Scientist: The target is a Rap1a immunity protein domain-containing protein from Comamonas: MKTFISILMLLACGAVAAQPAPKLNERLLRAALEDSLKDADSAKFKNIRYKPSEVGLWKMCGQVNAKNGYGAYSGFERFIGFAIKNQGEPLQYLVLSIGEAAESLCAKDGLN

The starting binder is a nanobody: EVQLVESGGGLVQAGGSLRLSCVASGIDSSDYYLAWYRQPPGNERDWVATISRRKKYYADSVKGRFTVSRDNAKNTLYLQMNSLEPEDTATYYCWDMLELIWGQGTLVTVSS

Computed backbone of the complex, before any changes:
Amino acid sequence: MKTFISILMLLACGAVAAQPAPKLNERLLRAALEDSLKDADSAKFKNIRYKPSEVGLWKMCGQVNAKNGYGAYSGFERFIGFAIKNQGEPLQYLVLSIGEAAESLCAKDGLN
Amino acid sequence: EVQLVESGGGLVQAGGSLRLSCVASGIDSSDYYLAWYRQPPGNERDWVATISRRKKYYADSVKGRFTVSRDNAKNTLYLQMNSLEPEDTATYYCWDMLELIWGQGTLVTVSS
């Protein structure tokens, strides 16, 4: 054997580094929740978790607590959505669901 | 297993219109979250539009020109593209946001 060729798997070892999730923008997230909450401006967030899906796309799970129709905070609820950042465009949030469906979907991906 | 089939792509002059369809099979008819993505030649995939229940979301680059819609009886997602520009040239993909399943794509070419 005159030449040792080990061109194997350099592409496999070049796994793409995980893209960092965008910094949380709570104002934009409140705006994305306006149709889902009685008082989105009052919303408090915790446990925001991200899972990359595609370039510029993260599945997002977290908890939200906002004032109800009586002006009272009644507890945190799970929500599921996405953070979307196209090259050269502003960050957007999409909220898909709040409550029991979101709990199930977030748990499916370990984002509870 | 979910399968997605896109159609309706073609060659169109700038200023023209096209309507894309994405027929989904293997999905529970109650709820599904489908999106349109596009991949310009030599570039990464970009998010275009999503419909979630009754809410519609658009990338800034297509807002006001594109309309996403769905027909749940036919399990079909539509993308109406108006006022097309050469920069809209891409392969357009239908994508299941929760199951991470892609269609095979339909090519849209917008000539100046």

Where do they meet?

Colleague: Mostly along target strands bearing the hydrophobic L57, F82, I84, L94 and L96, with charged target residues such as D35, E54, E89 and K108 nearby. All structures here are predicted, and the binding outcomes are computed from them, not measured. Numbering is sequential along each chain rather than by an antibody scheme.

Scientist: Take W to F at position 95, in the binder's CDR3, where tryptophan rests against target L57. Does that disrupt association?

Colleague: No, predicted association is promoted. F95 still meets target L57, while binder D60 no longer sits close to the like-charged target E89. The smaller ring may simply fit better. This variant becomes the template, the best design so far, on which substitutions are made and judged.

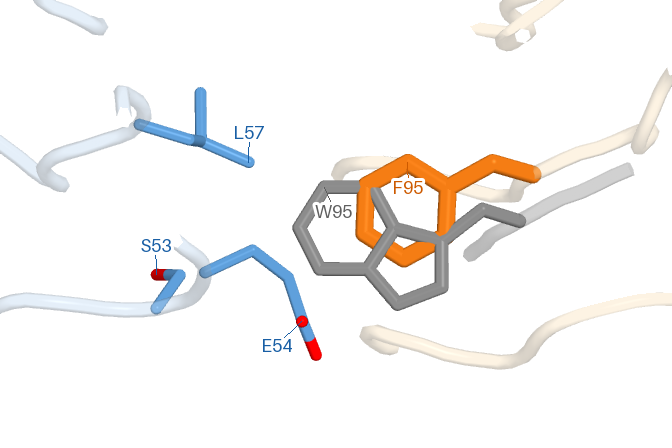
W to F at position 95, with the old side chain gray, the new one orange, and target S53, E54 and L57 blue. The close-ups each come from a single predicted structure, whose polar contacts are dashed; a bond that most other predictions lack is treated as absent in the text.

Scientist: In CDR2, binder Y57 lies against target L94. Does Y to L at position 57 make the binder less effective?

Colleague: No, it is predicted to be equally effective. Leucine keeps that contact, so an aromatic ring seems unnecessary for it, although binder K55 loses its salt bridge to target D35. The template stays.

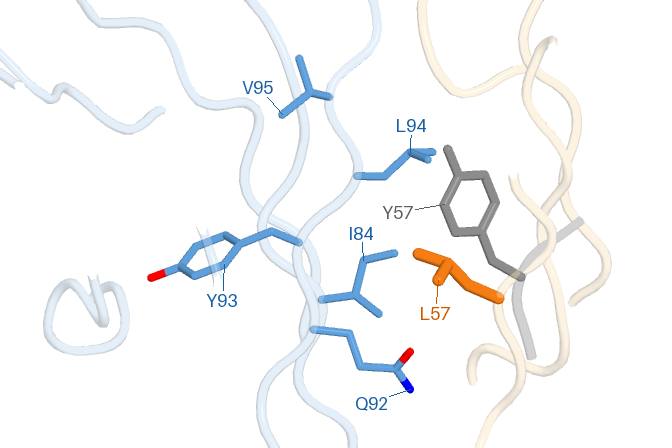
Y to L at position 57, beside target I84, Q92 and L94.

Scientist: Binder A59 only grazes target N86, E89 and Q92. Suppose I claim that A to V at position 59 gives a better binder.

Colleague: I disagree; predicted binding is about equal, and the template stays. Valine is just as peripheral. Binder D60 and S61 lose hydrogen bonds to target E89, which suggests those contribute little.

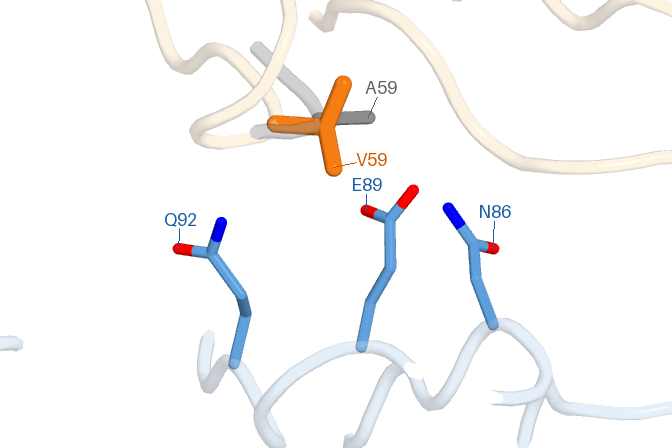
A to V at position 59, near target N86, E89 and Q92.

Scientist: Now combine Y to W at position 57, A to V at position 59 and L to G at position 100. The tyrosine touches target L94, the alanine skims the region around target E89, and the leucine meets target S53. Is this deleterious?

Colleague: No, it is predicted to be advantageous, and all three substitutions enter the template. Binder W57 spans target L94 and L96, while V59 stays marginal and G100 has no stable contact. The broader ring may cover the leucines better, or glycine may relax CDR3. Valine alone is neutral, but the credit cannot be assigned to any one substitution.

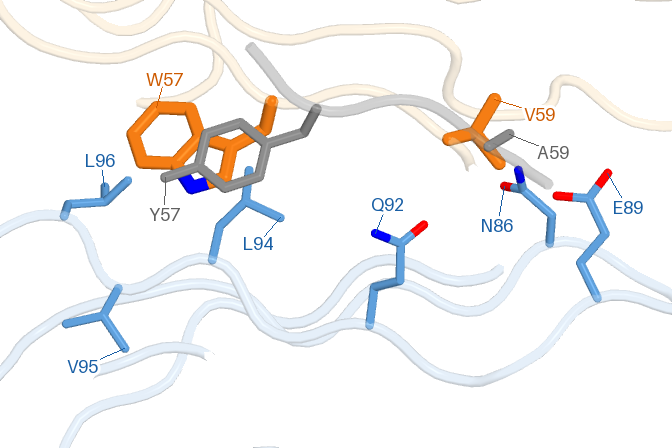
Y to W at position 57 and A to V at position 59, with target N86, E89, Q92, L94 and L96.

Scientist: With binder G100 making no lasting contact, does G to P at position 100 disrupt association?

Colleague: No, modelled association is unaffected. Proline brushes target S53 and E54, and binder E99 loses its salt bridge to target K108. Neither that bridge nor glycine's flexibility appears essential. The template keeps glycine.

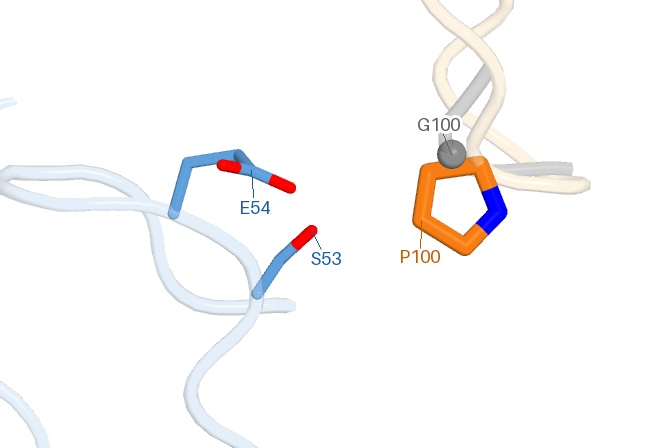
G to P at position 100, near target S53 and E54.

Scientist: Binder F95 now sits against target E54 and L57. Does F to M at position 95 render the binder less effective?

Colleague: No, it is equally effective in the prediction. Methionine keeps target L57 but not E54, so a flexible hydrophobic chain can apparently stand in for the ring. F95 stays.

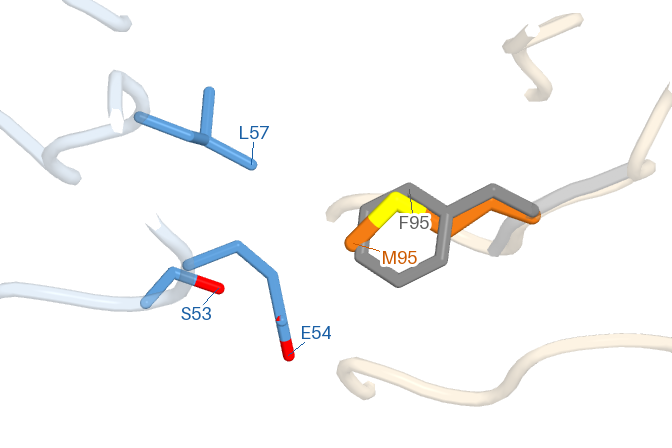
F to M at position 95, with target S53, E54 and L57.

Scientist: Binder V59 hardly reaches target N86, E89 and Q92. My claim is that V to N at position 59 improves binding. Do you agree?

Colleague: I disagree; computed binding is about the same. Asparagine hydrogen-bonds to target E89, while the salt bridge to target K108 disappears. A hydrogen bond on a loop may gain little over bonding to water. The template keeps valine.

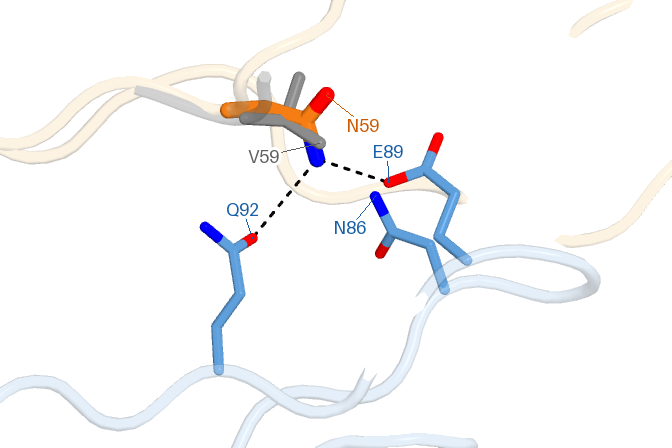
V to N at position 59, near target N86, E89 and Q92.

Scientist: Consider Y to I at position 33, T to I at position 50 and L to W at position 98. In CDR1, Y33 lies on target L96 and hydrogen-bonds to its backbone. Binder T50 touches target L94, and binder L98 grazes target K59 and L96. Is the combination deleterious?

Colleague: Yes, strongly deleterious to predicted binding, so the template stands. The isoleucines keep their respective leucine partners, and W98 makes a backbone hydrogen bond with target K59 and contacts target I80, F82, L96 and L105. But the tyrosine's hydrogen bond goes, binder W47 leaves target L94, and the bridge to target K108 breaks. Added bulk might shift how the binder sits, though no single substitution can be blamed. Extra contacts need not mean a better fit.

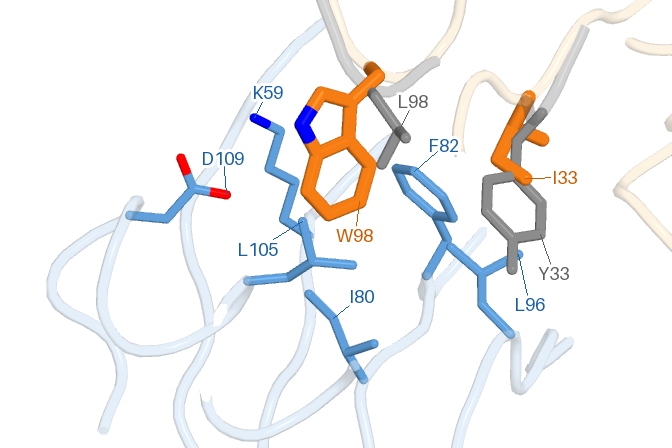
L to W at position 98 and Y to I at position 33, with target K59, I80, F82, L96 and L105.

Scientist: What about F to W at position 95, restoring the original residue where phenylalanine meets target E54 and L57? Does that disrupt association?

Colleague: Yes, predicted association is greatly disrupted, and F95 stays. Tryptophan retains target L57 but loses E54, while binder E44 gains contact with target V55. Methionine also loses target E54 without penalty, so the bulk of the double ring is the likelier cause.

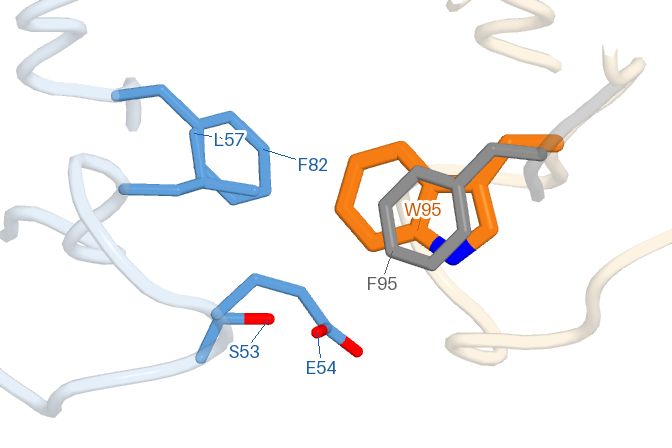
F to W at position 95, with target S53, E54, L57 and F82.

Scientist: Binder L98 lightly touches target K59 and L96. Does L to M at position 98 make the binder less effective?

Colleague: No, it is expected to be just as effective. Methionine lies against target K59, F82 and L105, with a backbone hydrogen bond to that lysine. The contacts don't explain why nothing is gained. The template keeps leucine.

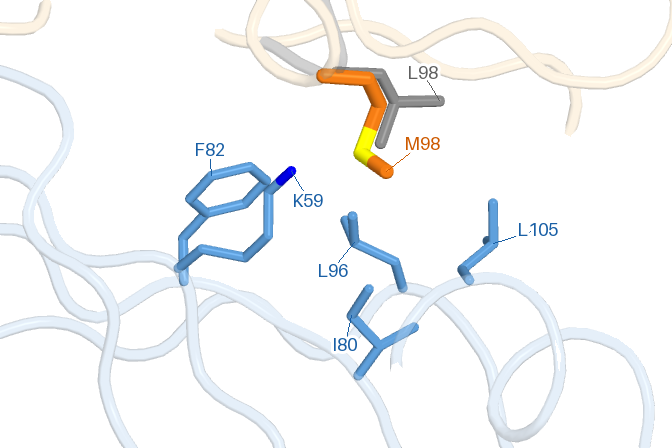
L to M at position 98, with target K59, F82, L96 and L105.

Scientist: Take Y to R at position 33, T to N at position 50 and F to M at position 95. The tyrosine contacts target L96, the threonine target L94, and the phenylalanine target E54 and L57. I claim this variant binds better.

Colleague: I disagree; it is predicted to bind worse and is set aside. R33 scarcely reaches target L96, while N50 keeps target L94 and M95 keeps target L57. Binder W47 again loses target L94, and new CDR2 contacts with target E34 and D35 do not compensate. Since methionine alone is neutral, the polar residues facing the target's leucines are plausible culprits, though neither is tested alone.

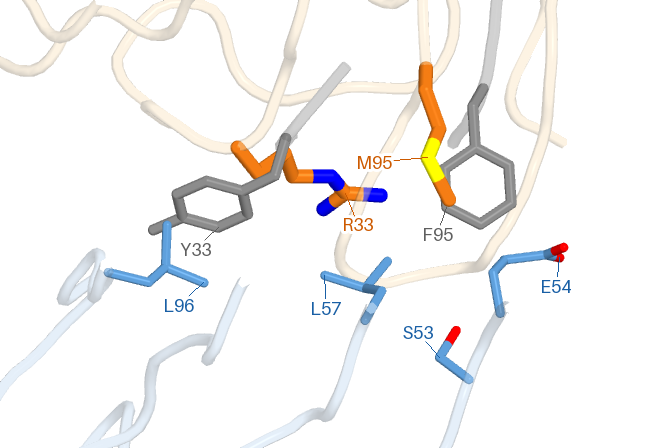
F to M at position 95 and Y to R at position 33, with target S53, E54, L57 and L96.

Scientist: Binder Y32 has no persistent contact with the target. Is Y to A at position 32 deleterious?

Colleague: No, it is computed to be neutral. Alanine makes no stable contact either, although binder L98 picks up target F82 and L105. Position 32 probably lies outside the working interface. The template is unchanged.

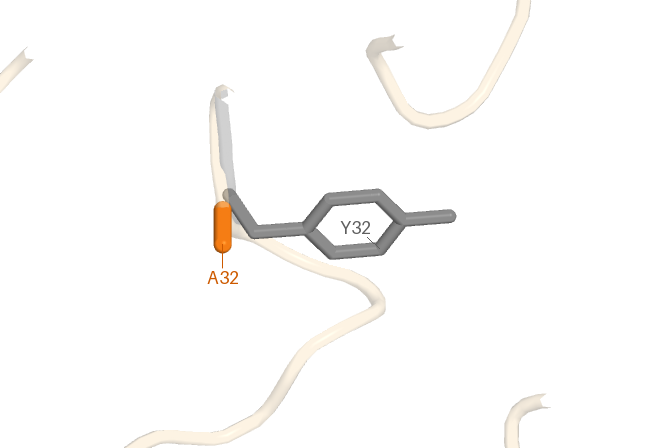
Y to A at position 32, with no target residue close enough to be drawn.

Scientist: Next is Y to V at position 33, where tyrosine rests on target L96 and hydrogen-bonds to its backbone. Does this disrupt association?

Colleague: No, association is promoted in the prediction, and V33 joins the template. Valine gives up the hydrogen bond but touches both target F82 and L96. Binder K55 gains a hydrogen bond to the backbone of target V95, and binder M97 reaches target L57. A compact hydrophobic residue may let the surfaces settle closer together.

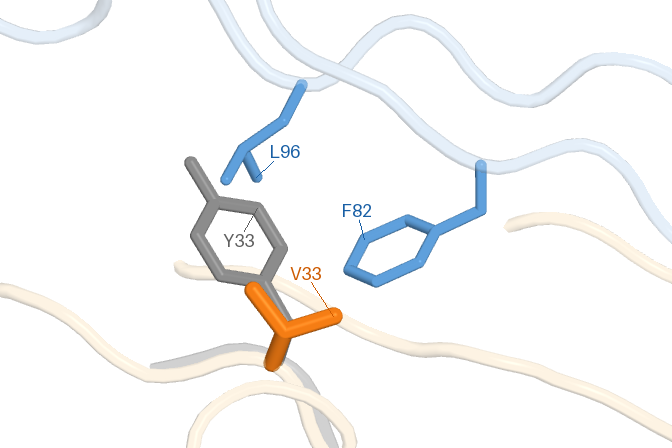
Y to V at position 33, with target F82 and L96.

Scientist: Binder F95 still meets target E54 and L57. Does F to Y at position 95 leave the binder less effective?

Colleague: No, it is modelled as equally effective. Tyrosine keeps both partners, so there seems to be room for a hydroxyl but no reward for it. The template retains phenylalanine.

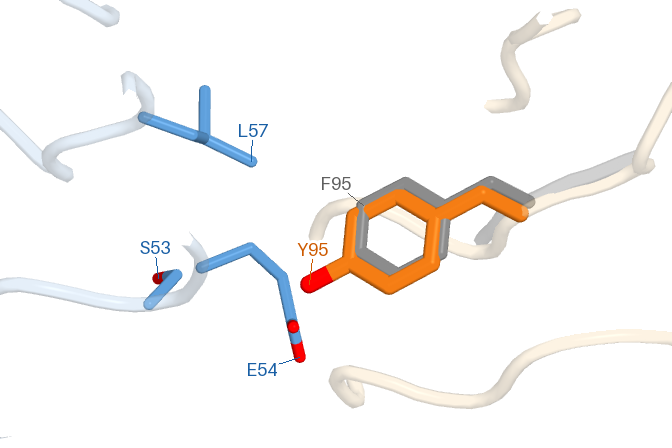
F to Y at position 95, with target S53, E54 and L57.

Scientist: In this template, binder L98 makes a backbone hydrogen bond with target K59. Would you agree that L to A at position 98 gives a better binder?

Colleague: No, predicted binding is about equal. Alanine preserves the bond, as one would expect of a backbone interaction, so the leucine side chain probably adds little. L98 stays.

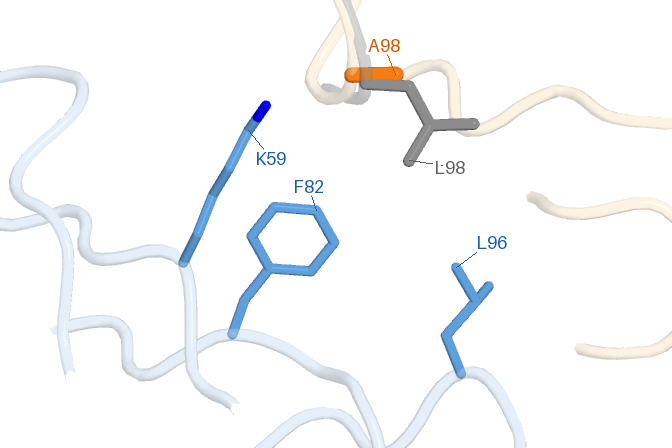
L to A at position 98, with target K59, F82 and L96.

Scientist: Binder V59 remains at the fringe of target N86, E89 and Q92. Is V to I at position 59 deleterious?

Colleague: No, the predicted effect is neutral. Isoleucine only skims the same residues, presumably too loosely for its extra carbon to matter. The template keeps valine.

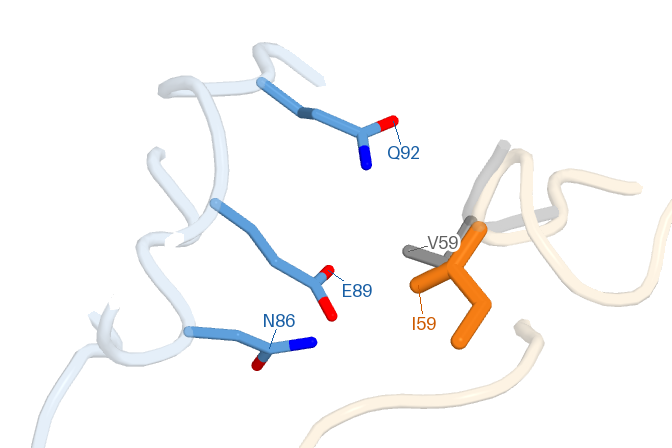
V to I at position 59, near target N86, E89 and Q92.

Scientist: Binder K55 hydrogen-bonds to target S36 and the backbone of target V95. Does K to H at position 55 disrupt association?

Colleague: No, computed association is unaffected. Histidine loses those bonds and just brushes target L96. They may be exposed enough for water to replace them cheaply. K55 stays.

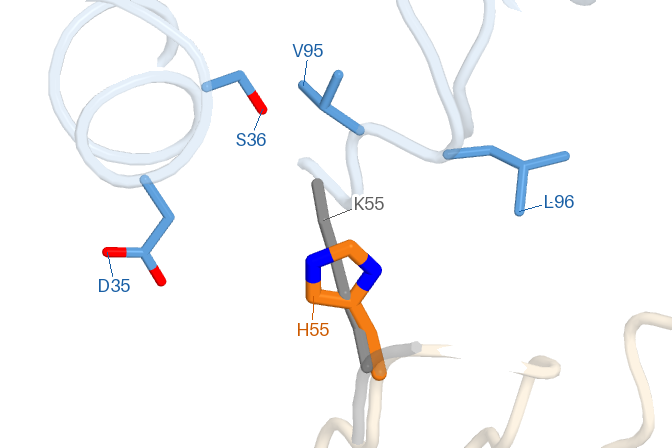
K to H at position 55, with target D35, S36, V95 and L96.

Scientist: Which design comes out best overall?

Colleague: The one carrying Y to V at position 33, Y to W at position 57, A to V at position 59, W to F at position 95 and L to G at position 100. It is predicted to bind far better than the starting nanobody, and its interface is modelled with confidence.

Its sequence is: EVQLVESGGGLVQAGGSLRLSCVASGIDSSDYVLAWYRQPPGNERDWVATISRRKKWYVDSVKGRFTVSRDNAKNTLYLQMNSLEPEDTATYYCFDMLEGIWGQGTLVTVSS

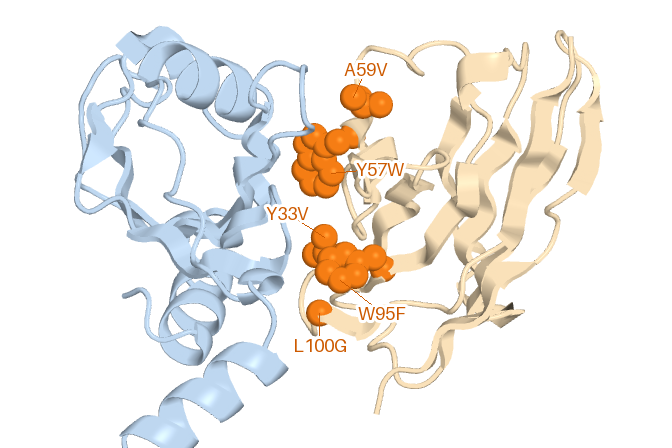
The final complex, with the target pale blue, the binder pale orange, and side chains that differ from the start as orange spheres.

Scientist: So what does this target want from a binder?

Colleague: The predictions favor hydrophobic side chains sized to fit its strands. The clearest cases are a compact valine at binder position 33, against target F82 and L96, and phenylalanine at binder position 95, against target E54 and L57, where tyrosine or methionine also serves. Binder W47, T50 and W57 cover target L94, though W57 shows a benefit only as part of a combination. Binder M97 spans target L57 and F82, and binder W102 meets target E54, but neither is varied.

Single substitutions at binder positions 32, 55, 59, 98 and 100 change little, and peripheral hydrogen bonds and salt bridges come and go with little predicted effect. The predictions argue against tryptophan at position 95. Less certainly, because the substitutions come in groups, they also argue against added bulk at positions 50 and 98, and against arginine at 33 with asparagine at 50, facing the target's leucines.